Engineer: The target is an acyl dehydratase from Natrialbaceae, possibly one domain of it: MADATDRIRFADLEIGHEVVTHSRTITEADVREFAGVSGDFNPLHLSESYTADLPFGEPIAHGALLFAVTTGLLWQYRHERPETVAFYGVDSLRFTEPVTMGTTVHAESELIEKEPRDHPVGDGVARYETRLVTDGGTVAISCELLTLVR

The starting minibinder is: DDDDDDVVVDVPVEVDEDEDGGVSVSLRAVFPLNKGDRNGDEAEQKFQEAMAQIEQAFEDYQAENGDDNEQARQLFMAMMMFMMAQYRAFLASS

Folding the sequences together gives this model.
């Protein structure tokens, strides 16, 4: 697999192509580190006593952390990569179910649409239906990611 | 071509409610994924513009809908953190 020929050009993208990433476990360390980086110390994420009386019964991960995990898992996927030159946007980002510490997740995506663009650095915009899914089958994140592809 | 420097977001953030009161957020912001031939000053300018647009969209949302929607706050924070992560990856990419 030669370096230049491993990238998929916009014209060669196939609608319906699916990616399922390897998994990773969301840990208390992830949440504490994210609180420090983001400044979001809401007790919903950090306090067992605060959350004991809530429906989940324990702290939950930040939605923003989970979105970062989703994109990170997809970025680490190294097979059949599009020749992506820029992030273009995200549609309908939704945090659909809480995730507690110790939960293992993976990302899934499907190319659902591609739109040609007359752009000097890219040939079109690709739209990916995207989900973060727990080992129990629960969807925690859903969105559509958009990228500019050459 | 008048759109040729990178795609520019015209409507930076949209917020929708679904049947069960759930909220979703959409964002358009062009940001280069690596330096390649990119001008670092241009990338910083686009990053600052995207951050300002997200912040303004959140302030507009709060003015129209109140400031007590935690789900919306988390969604806007996710957008800001995502843009910061993209910019940091750009800086590290050469």
């Amino acid at each position: 697999m030669a370096d230049a020929t491993d990238r998929i050009r916009f014209a060669d993208l196939e609608i319906g192509h699916e990616v399922v990433t390897h998994s990773r476990t969301i840990t208390e360390a992830d949440v504490r580190e994210f609180a420090g980086v983001s400044g979001d110390f809401n007790p919903l994420h950090l306090s067992e006593s605060y959350t004991a009386d809530l429906p989940f019964g324990e702290p939950i991960a930040h939605g923003a952390l989970l979105f970062a995990v989703t994109t990170g898992l997809l970025w680490q996927y190294r097979h059949e990569r599009p020749e992506t030159v820029a992030f273009y946007g995200v549609d309908s980002l939704r945090f659909t179910e809480p995730v507690t510490m110790g939960t293992t997740v993976h990302a899934e995506s499907e190319l659902i649409e591609k739109e040609p663009r007359d752009h000097p650095v890219g040939d079109g915009v690709a739209r990916y239906e995207t989900r973060l899914v727990t080992d129990g089958g629960t969807v925690a994140i859903s969105c559509e990611l958009l990228t500019l592809v050459r | 071509d008048d759109d040729d420097d990178d795609v520019v977001v015209d409507v930076p953030v949209e917020v929708d409610e679904d049947e069960d009161g759930g909220v979703s957020v959409s964002l358009r912001a062009v940001f280069p994924l690596n330096k390649g031939d990119r001008n670092g000053d241009e990338a910083e300018q686009k990053f600052q513009e995207a951050m300002a647009q997200i912040e303004q969209a959140f302030e507009d949302y709060q003015a129209e809908n109140g400031d007590d929607n935690e789900q919306a706050r988390q969604l806007f924070m996710a957008m800001m953190m995502f843009m910061m992560a993209q910019y940091r990856a750009f800086l590290a990419s050469s």

Analyst: Everything said here about structures and binding comes from computational prediction, not measurement.

Engineer: What does Q74M/M83S do?

Analyst: The modelled interface deteriorates sharply. Binder Gln74 originally hydrogen-bonds to target Asp40 and rests against Phe95, while binder Met83 grazes target Phe87. The variant has no reliable placement. Methionine cannot donate that hydrogen bond, a plausible cost, though either substitution could be responsible.

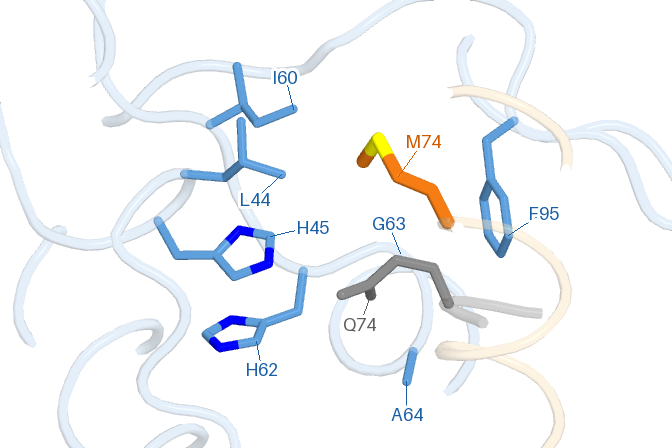
Q74M near target His45, Ala64 and Phe95, with the old side chain gray, the new one orange and target residues blue. In every panel, a dashed line is a polar contact in that particular model; the text counts only contacts that most of the models share.

Engineer: And E70A/L75F?

Analyst: It brings a large deterioration in the modelled interface, leaving the binder's position uncertain. Binder Glu70 only brushes target Asn42, but binder Leu75 sits against target Leu93 and Phe95, where a rigid ring may fit poorly.

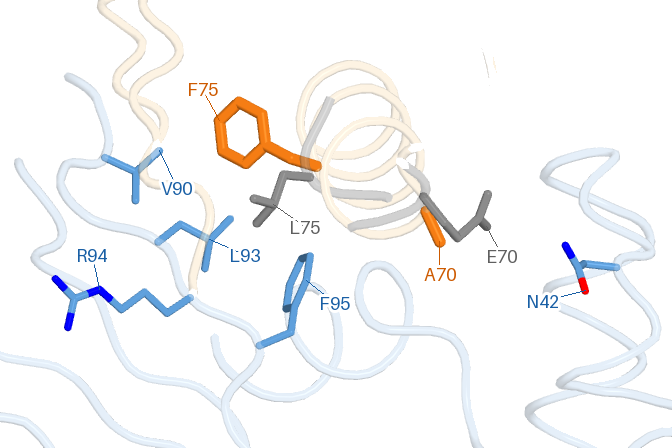
E70A/L75F with target Asn42, Leu93 and Phe95.

Engineer: What about S26N/F31A?

Analyst: The modelled interface deteriorates. Binder Ser26 lies against target Asp91 and hydrogen-bonds to the Ser92 backbone; binder Phe31 makes a backbone hydrogen bond with target Phe87. The variant finds no convincing pose, and the two effects cannot be separated.

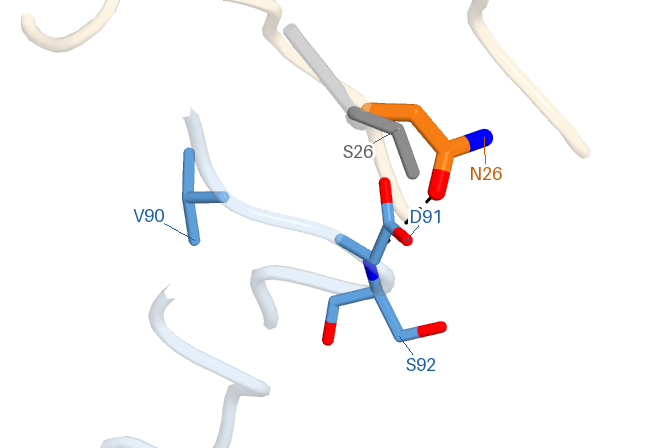
S26N beside target Asp91 and Ser92.

Engineer: How does L27F/M79L fare?

Analyst: The modelled interface improves, making this the working design. Binder Phe27 keeps leucine's backbone hydrogen bond with target Val90 and adds packing against it. Binder Leu79 touches target Val90 and Leu93 more lightly than methionine does, while binder Val25 gains contact with Leu93. Together they may fit this hydrophobic patch better.

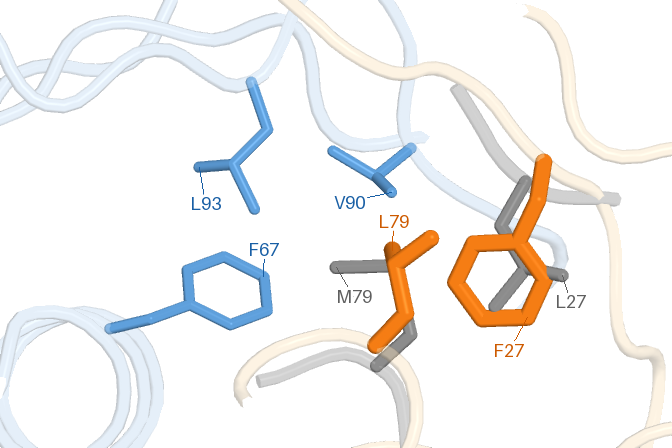
L27F/M79L with target Phe67, Val90 and Leu93.

Engineer: What happens with Q74L/Q86F?

Analyst: The modelled interface deteriorates greatly, and no trustworthy pose emerges. In the working design, binder Gln74 hydrogen-bonds to target Asp40, His45 and the Gly63 backbone; binder Gln86 leans on target Phe87. Both nonpolar replacements of Gln74 fare badly, suggesting its amide matters, although neither comes alone.

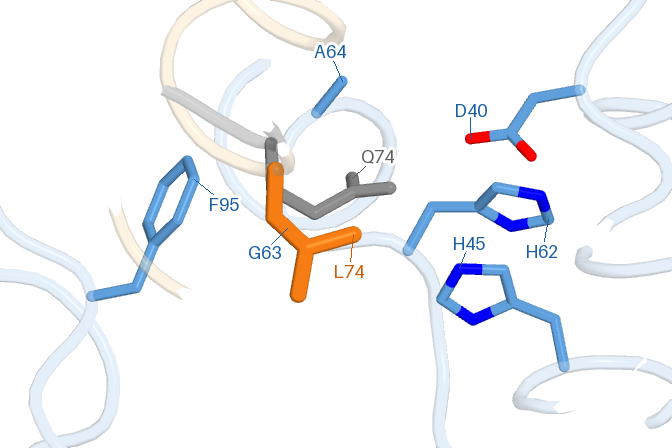
Q74L, laid onto the earlier design's pose, among target Asp40, His45 and Gly63.

Engineer: And R73K by itself?

Analyst: The modelled interface is essentially unchanged, so the working design keeps arginine. Binder Arg73 forms a salt bridge with target Asp40, whereas lysine finds no lasting partner. That bridge seems dispensable, perhaps offset by new contacts from binder Glu70 to target Asn42 and binder Met77 to target Asp40.

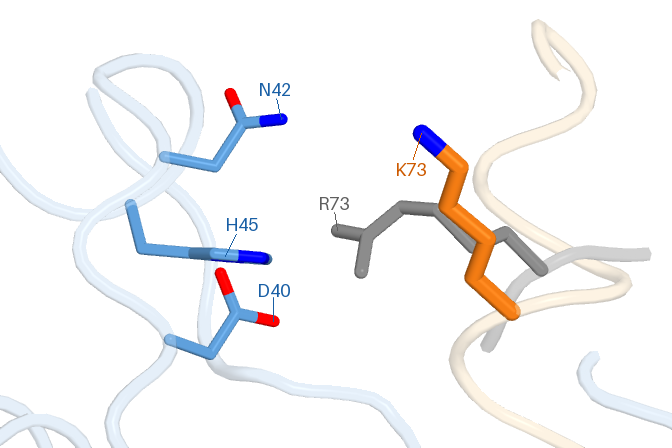
R73K near target Asp40 and Asn42.

Engineer: What does S26Y give?

Analyst: Here the modelled interface deteriorates. Binder Tyr26 still lies against target Asp91 but loses serine's hydrogen bond to the Ser92 backbone. Given the earlier asparagine result too, this strand position seems to suit a small hydroxyl side chain that can reach the neighboring backbone.

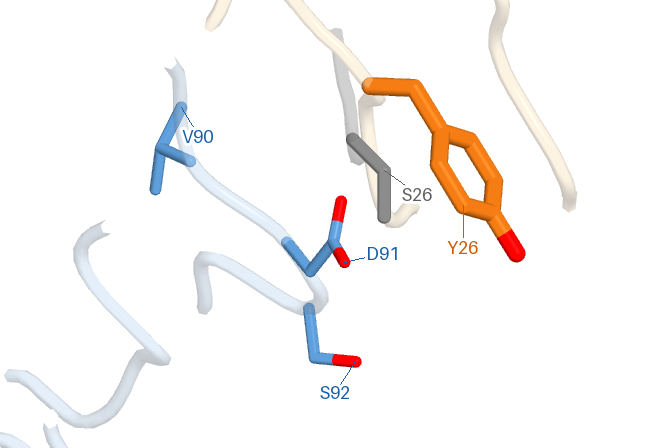
S26Y beside target Asp91 and Ser92.

Engineer: How about R28K/M81L?

Analyst: The modelled interface holds about level, and neither substitution is kept. Binder Lys28 preserves arginine's salt bridge with target Asp91, giving up packing on Tyr88 but also an unfavorable closeness to positively charged Arg127. Binder Leu81 retains methionine's contact with target Phe34, though not with Ser38.

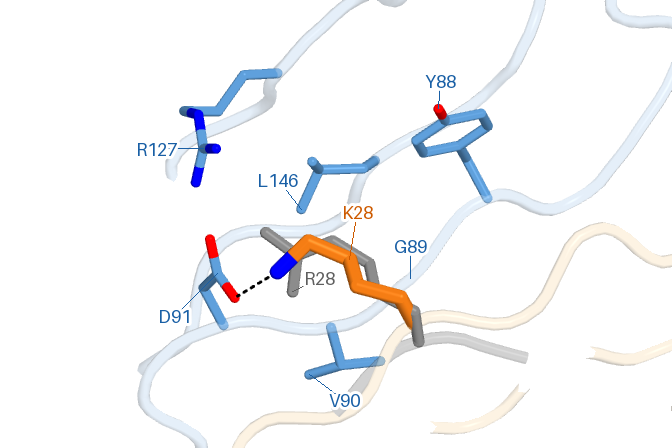
R28K with target Tyr88, Asp91 and Arg127.

Engineer: And R28M/F82L?

Analyst: This pair makes the modelled interface deteriorate. Uncharged binder Met28 loses the salt bridge to target Asp91 and only skims Tyr88, Gly89 and Leu146. Binder Leu82 keeps phenylalanine's contact with target Phe87 but trades Phe67 for Gly89 and Val90. The missing charge or the missing ring could explain it.

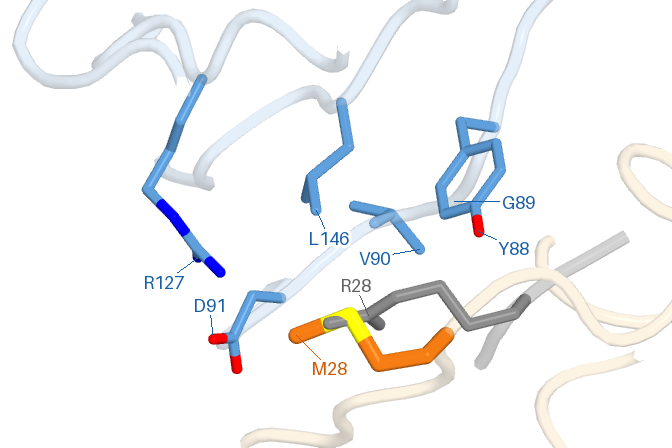
R28M with target Tyr88, Asp91 and Leu146.

Engineer: What comes of V9E/A78S?

Analyst: The modelled interface improves, and both substitutions join the working design. Binder loop position 9 has no stable target contact before or after, and binder Ser78 nestles against target Ala64 and Phe67 just as alanine does. Elsewhere, binder Glu70 gains a hydrogen bond to target Asn42, while binder Gln74 loses its bond to target His45. These contacts do not clearly explain the gain.

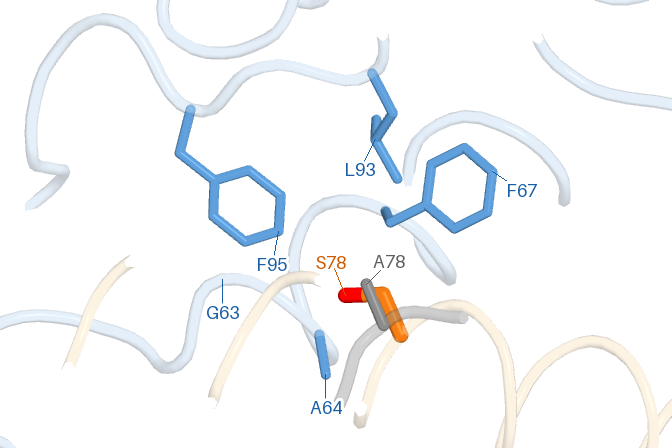
A78S against target Ala64 and Phe67.

Engineer: What about R28A/L33F?

Analyst: A steep deterioration of the modelled interface follows, with no dependable pose. Alanine cannot reproduce binder Arg28's salt bridge to target Asp91. Binder Leu33 fits along target Thr84, Val85 and Ala86, with a backbone hydrogen bond to Val85, and a bulkier ring might disturb that too.

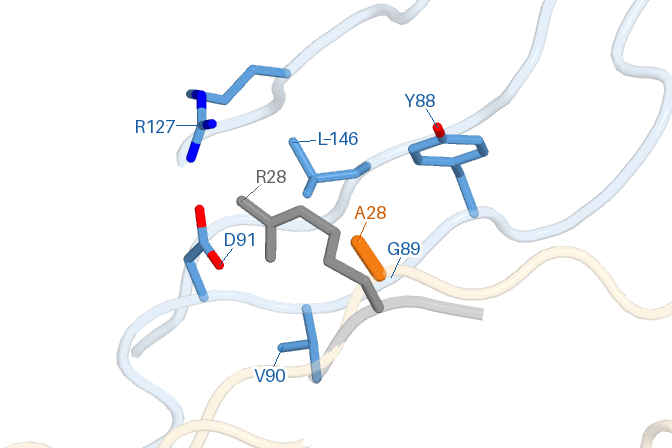
R28A near target Tyr88 and Asp91.

Engineer: And D6Y/L75M?

Analyst: The modelled interface deteriorates severely. Binder position 6 holds no steady target contact either way. Binder Met75 keeps leucine's packing on target Leu93 and Phe95 and adds Arg94, but neighboring Gln74 loses its hydrogen bonds to target Asp40 and the Ala64 backbone. That disruption may outweigh the extra packing.

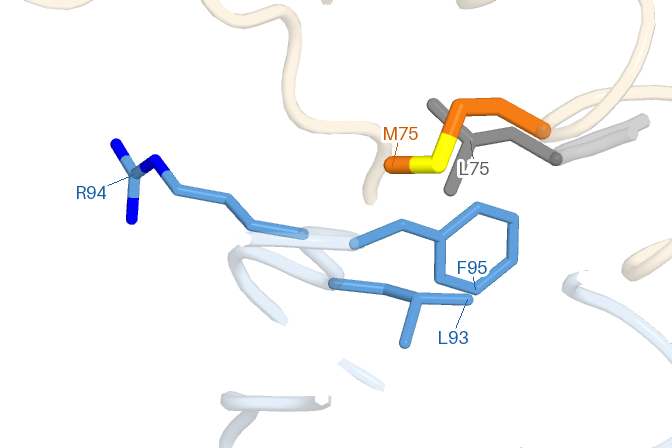
L75M beside target Leu93, Arg94 and Phe95.

Engineer: How does L75F/S78V turn out?

Analyst: The modelled interface deteriorates. Both larger side chains keep their predecessors' contacts and reach further, binder Phe75 to target Arg94 and binder Val78 to target Leu93. However, binder Val25 loses Leu93 and binder Val30 loses target Tyr88. The added bulk may displace the binder's strand.

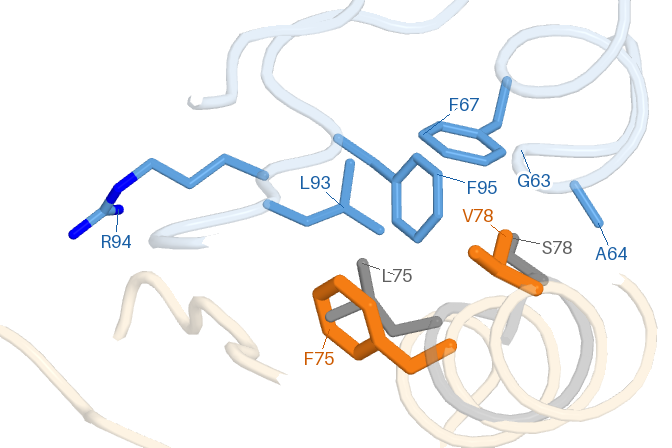
L75F/S78V with target Ala64, Phe67, Leu93 and Arg94.

Engineer: What does E70R/L75Q do?

Analyst: The modelled interface deteriorates drastically, and the binder cannot be placed with confidence. Binder Glu70 hydrogen-bonds to target Asn42 but lies near the similarly charged Asp40. Any relief from reversing its charge may be outweighed by putting polar glutamine at binder position 75, facing hydrophobic target Leu93 and Phe95.

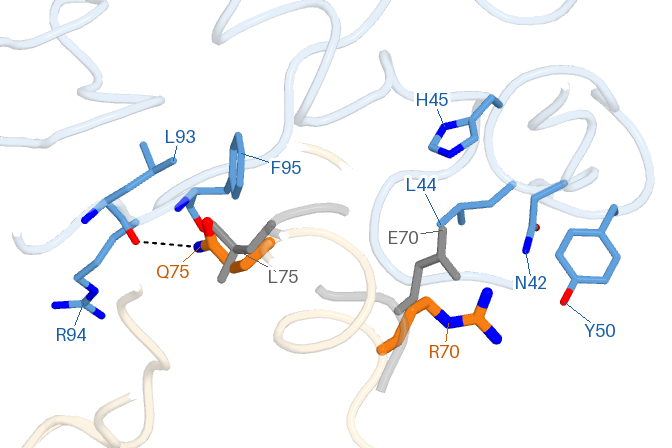
E70R/L75Q with target Asn42, Leu93 and Phe95.

Engineer: And V25I?

Analyst: It improves the modelled interface and enters the working design. Like valine, binder Ile25 makes backbone hydrogen bonds with target Ser92 and Leu93 and packs against Leu93. Isoleucine keeps the branched shape that suits strands, and its extra carbon probably fills the space better. The gain comes despite lost hydrogen bonds from binder Glu70 and Gln71 to target Asn42 and Phe95, respectively.

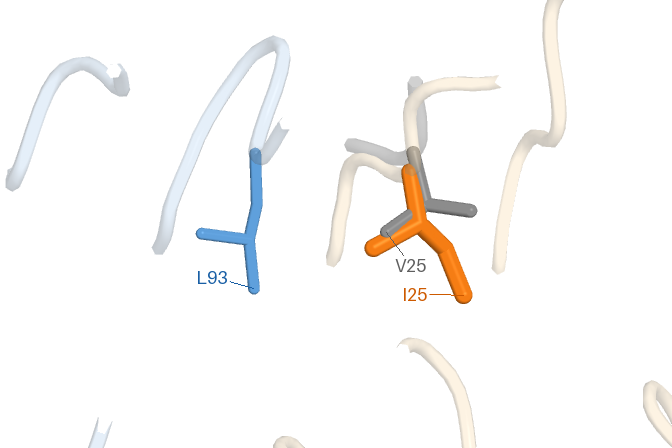
V25I beside target Leu93.

Engineer: What about F31L/N65H?

Analyst: The modelled interface suffers a large deterioration. Binder Leu31 loses the backbone hydrogen bond that Phe31 makes with target Phe87, while binder position 65 has no persistent target contact in either form. Leucine has the same backbone groups, so the ring may help hold this loop in place, though N65H could contribute.

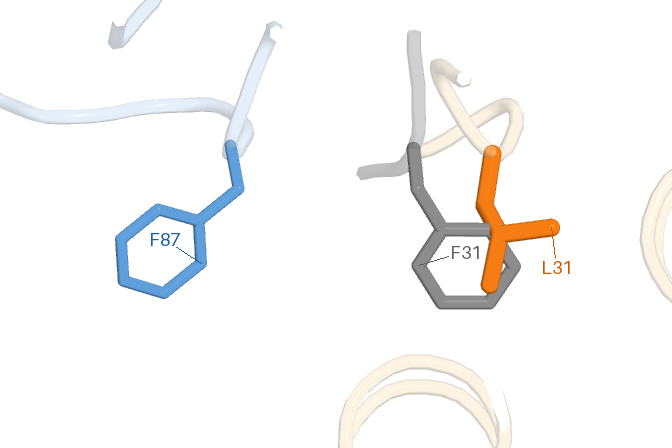
F31L near target Phe87.

Engineer: How does V7F do?

Analyst: The modelled interface deteriorates. Neither residue at binder loop position 7 steadily touches the target. Binder Leu33 and Gln86 gain contact with target Phe87 while binder Met83 loses it, so the effect appears indirect, and its cause is unclear.

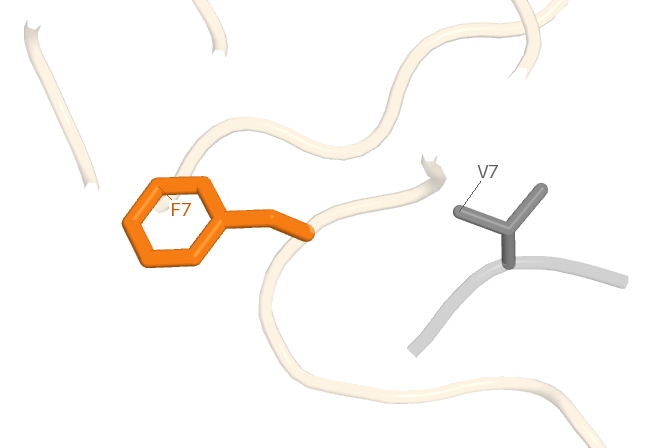
V7F, with the old binder laid onto the new pose and no target residue close enough to draw.

Engineer: And V7F/M81L?

Analyst: Against the working design, the modelled interface deteriorates heavily. Binder Phe7 again has no stable target contact, binder Met83 again loses target Phe87, and binder Leu81 touches target Phe34 as methionine does. The steeper drop than with V7F alone implicates M81L here, yet it was tolerated alongside R28K, and the contacts do not explain the difference.

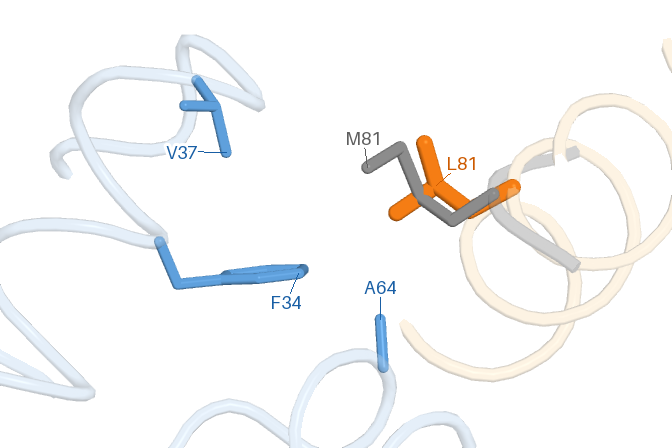
M81L with target Phe34, Val37 and Ala64.

Engineer: Which design is best overall?

Analyst: The one carrying V9E/V25I/L27F/A78S/M79L, whose modelled interface is confidently predicted and greatly improved over the start: DDDDDDVVEDVPVEVDEDEDGGVSISFRAVFPLNKGDRNGDEAEQKFQEAMAQIEQAFEDYQAENGDDNEQARQLFMSLMMFMMAQYRAFLASS

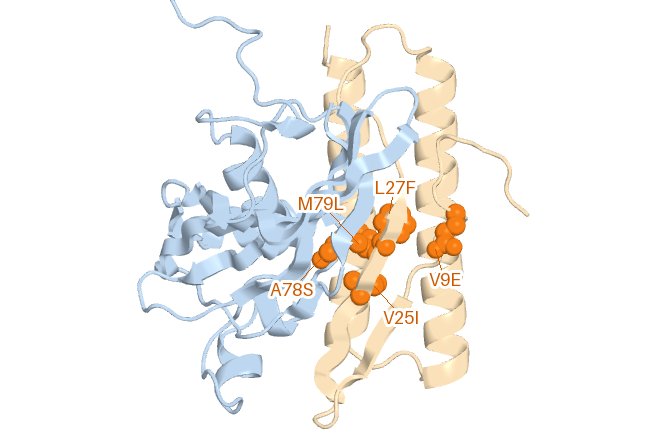
The final complex, target pale blue and binder pale orange, with side chains that differ from the start as orange spheres.

Engineer: What does this target want from a binder?

Analyst: The predictions favor a strand and adjoining loop, binder positions 25 to 33, pairing backbone to backbone along target Val85 to Leu93. On the binder, they favor isoleucine at 25 against target Leu93, serine at 26 for the Ser92 backbone, and a positive charge at 28 for Asp91. Phenylalanine at 27, paired with Leu79, is also favored, as is retaining Phe31 and Leu33.

On the binder's helix, they favor polar Gln74 for target Asp40 and the Gly63 and Ala64 backbone, Leu75 for Leu93 and Phe95, a small residue at 78 against Ala64 and Phe67, Met81 on Phe34, and aromatic Phe82 among Phe67, Thr71 and Phe87.

They disfavor bulk at binder positions 26 and 78, nonpolar residues at 28 and 74, replacing Leu75 or Phe31, and phenylalanine at 7. Most of these preferences are inferred from paired substitutions; the firmest come from V25I, S26Y and V7F, each made alone.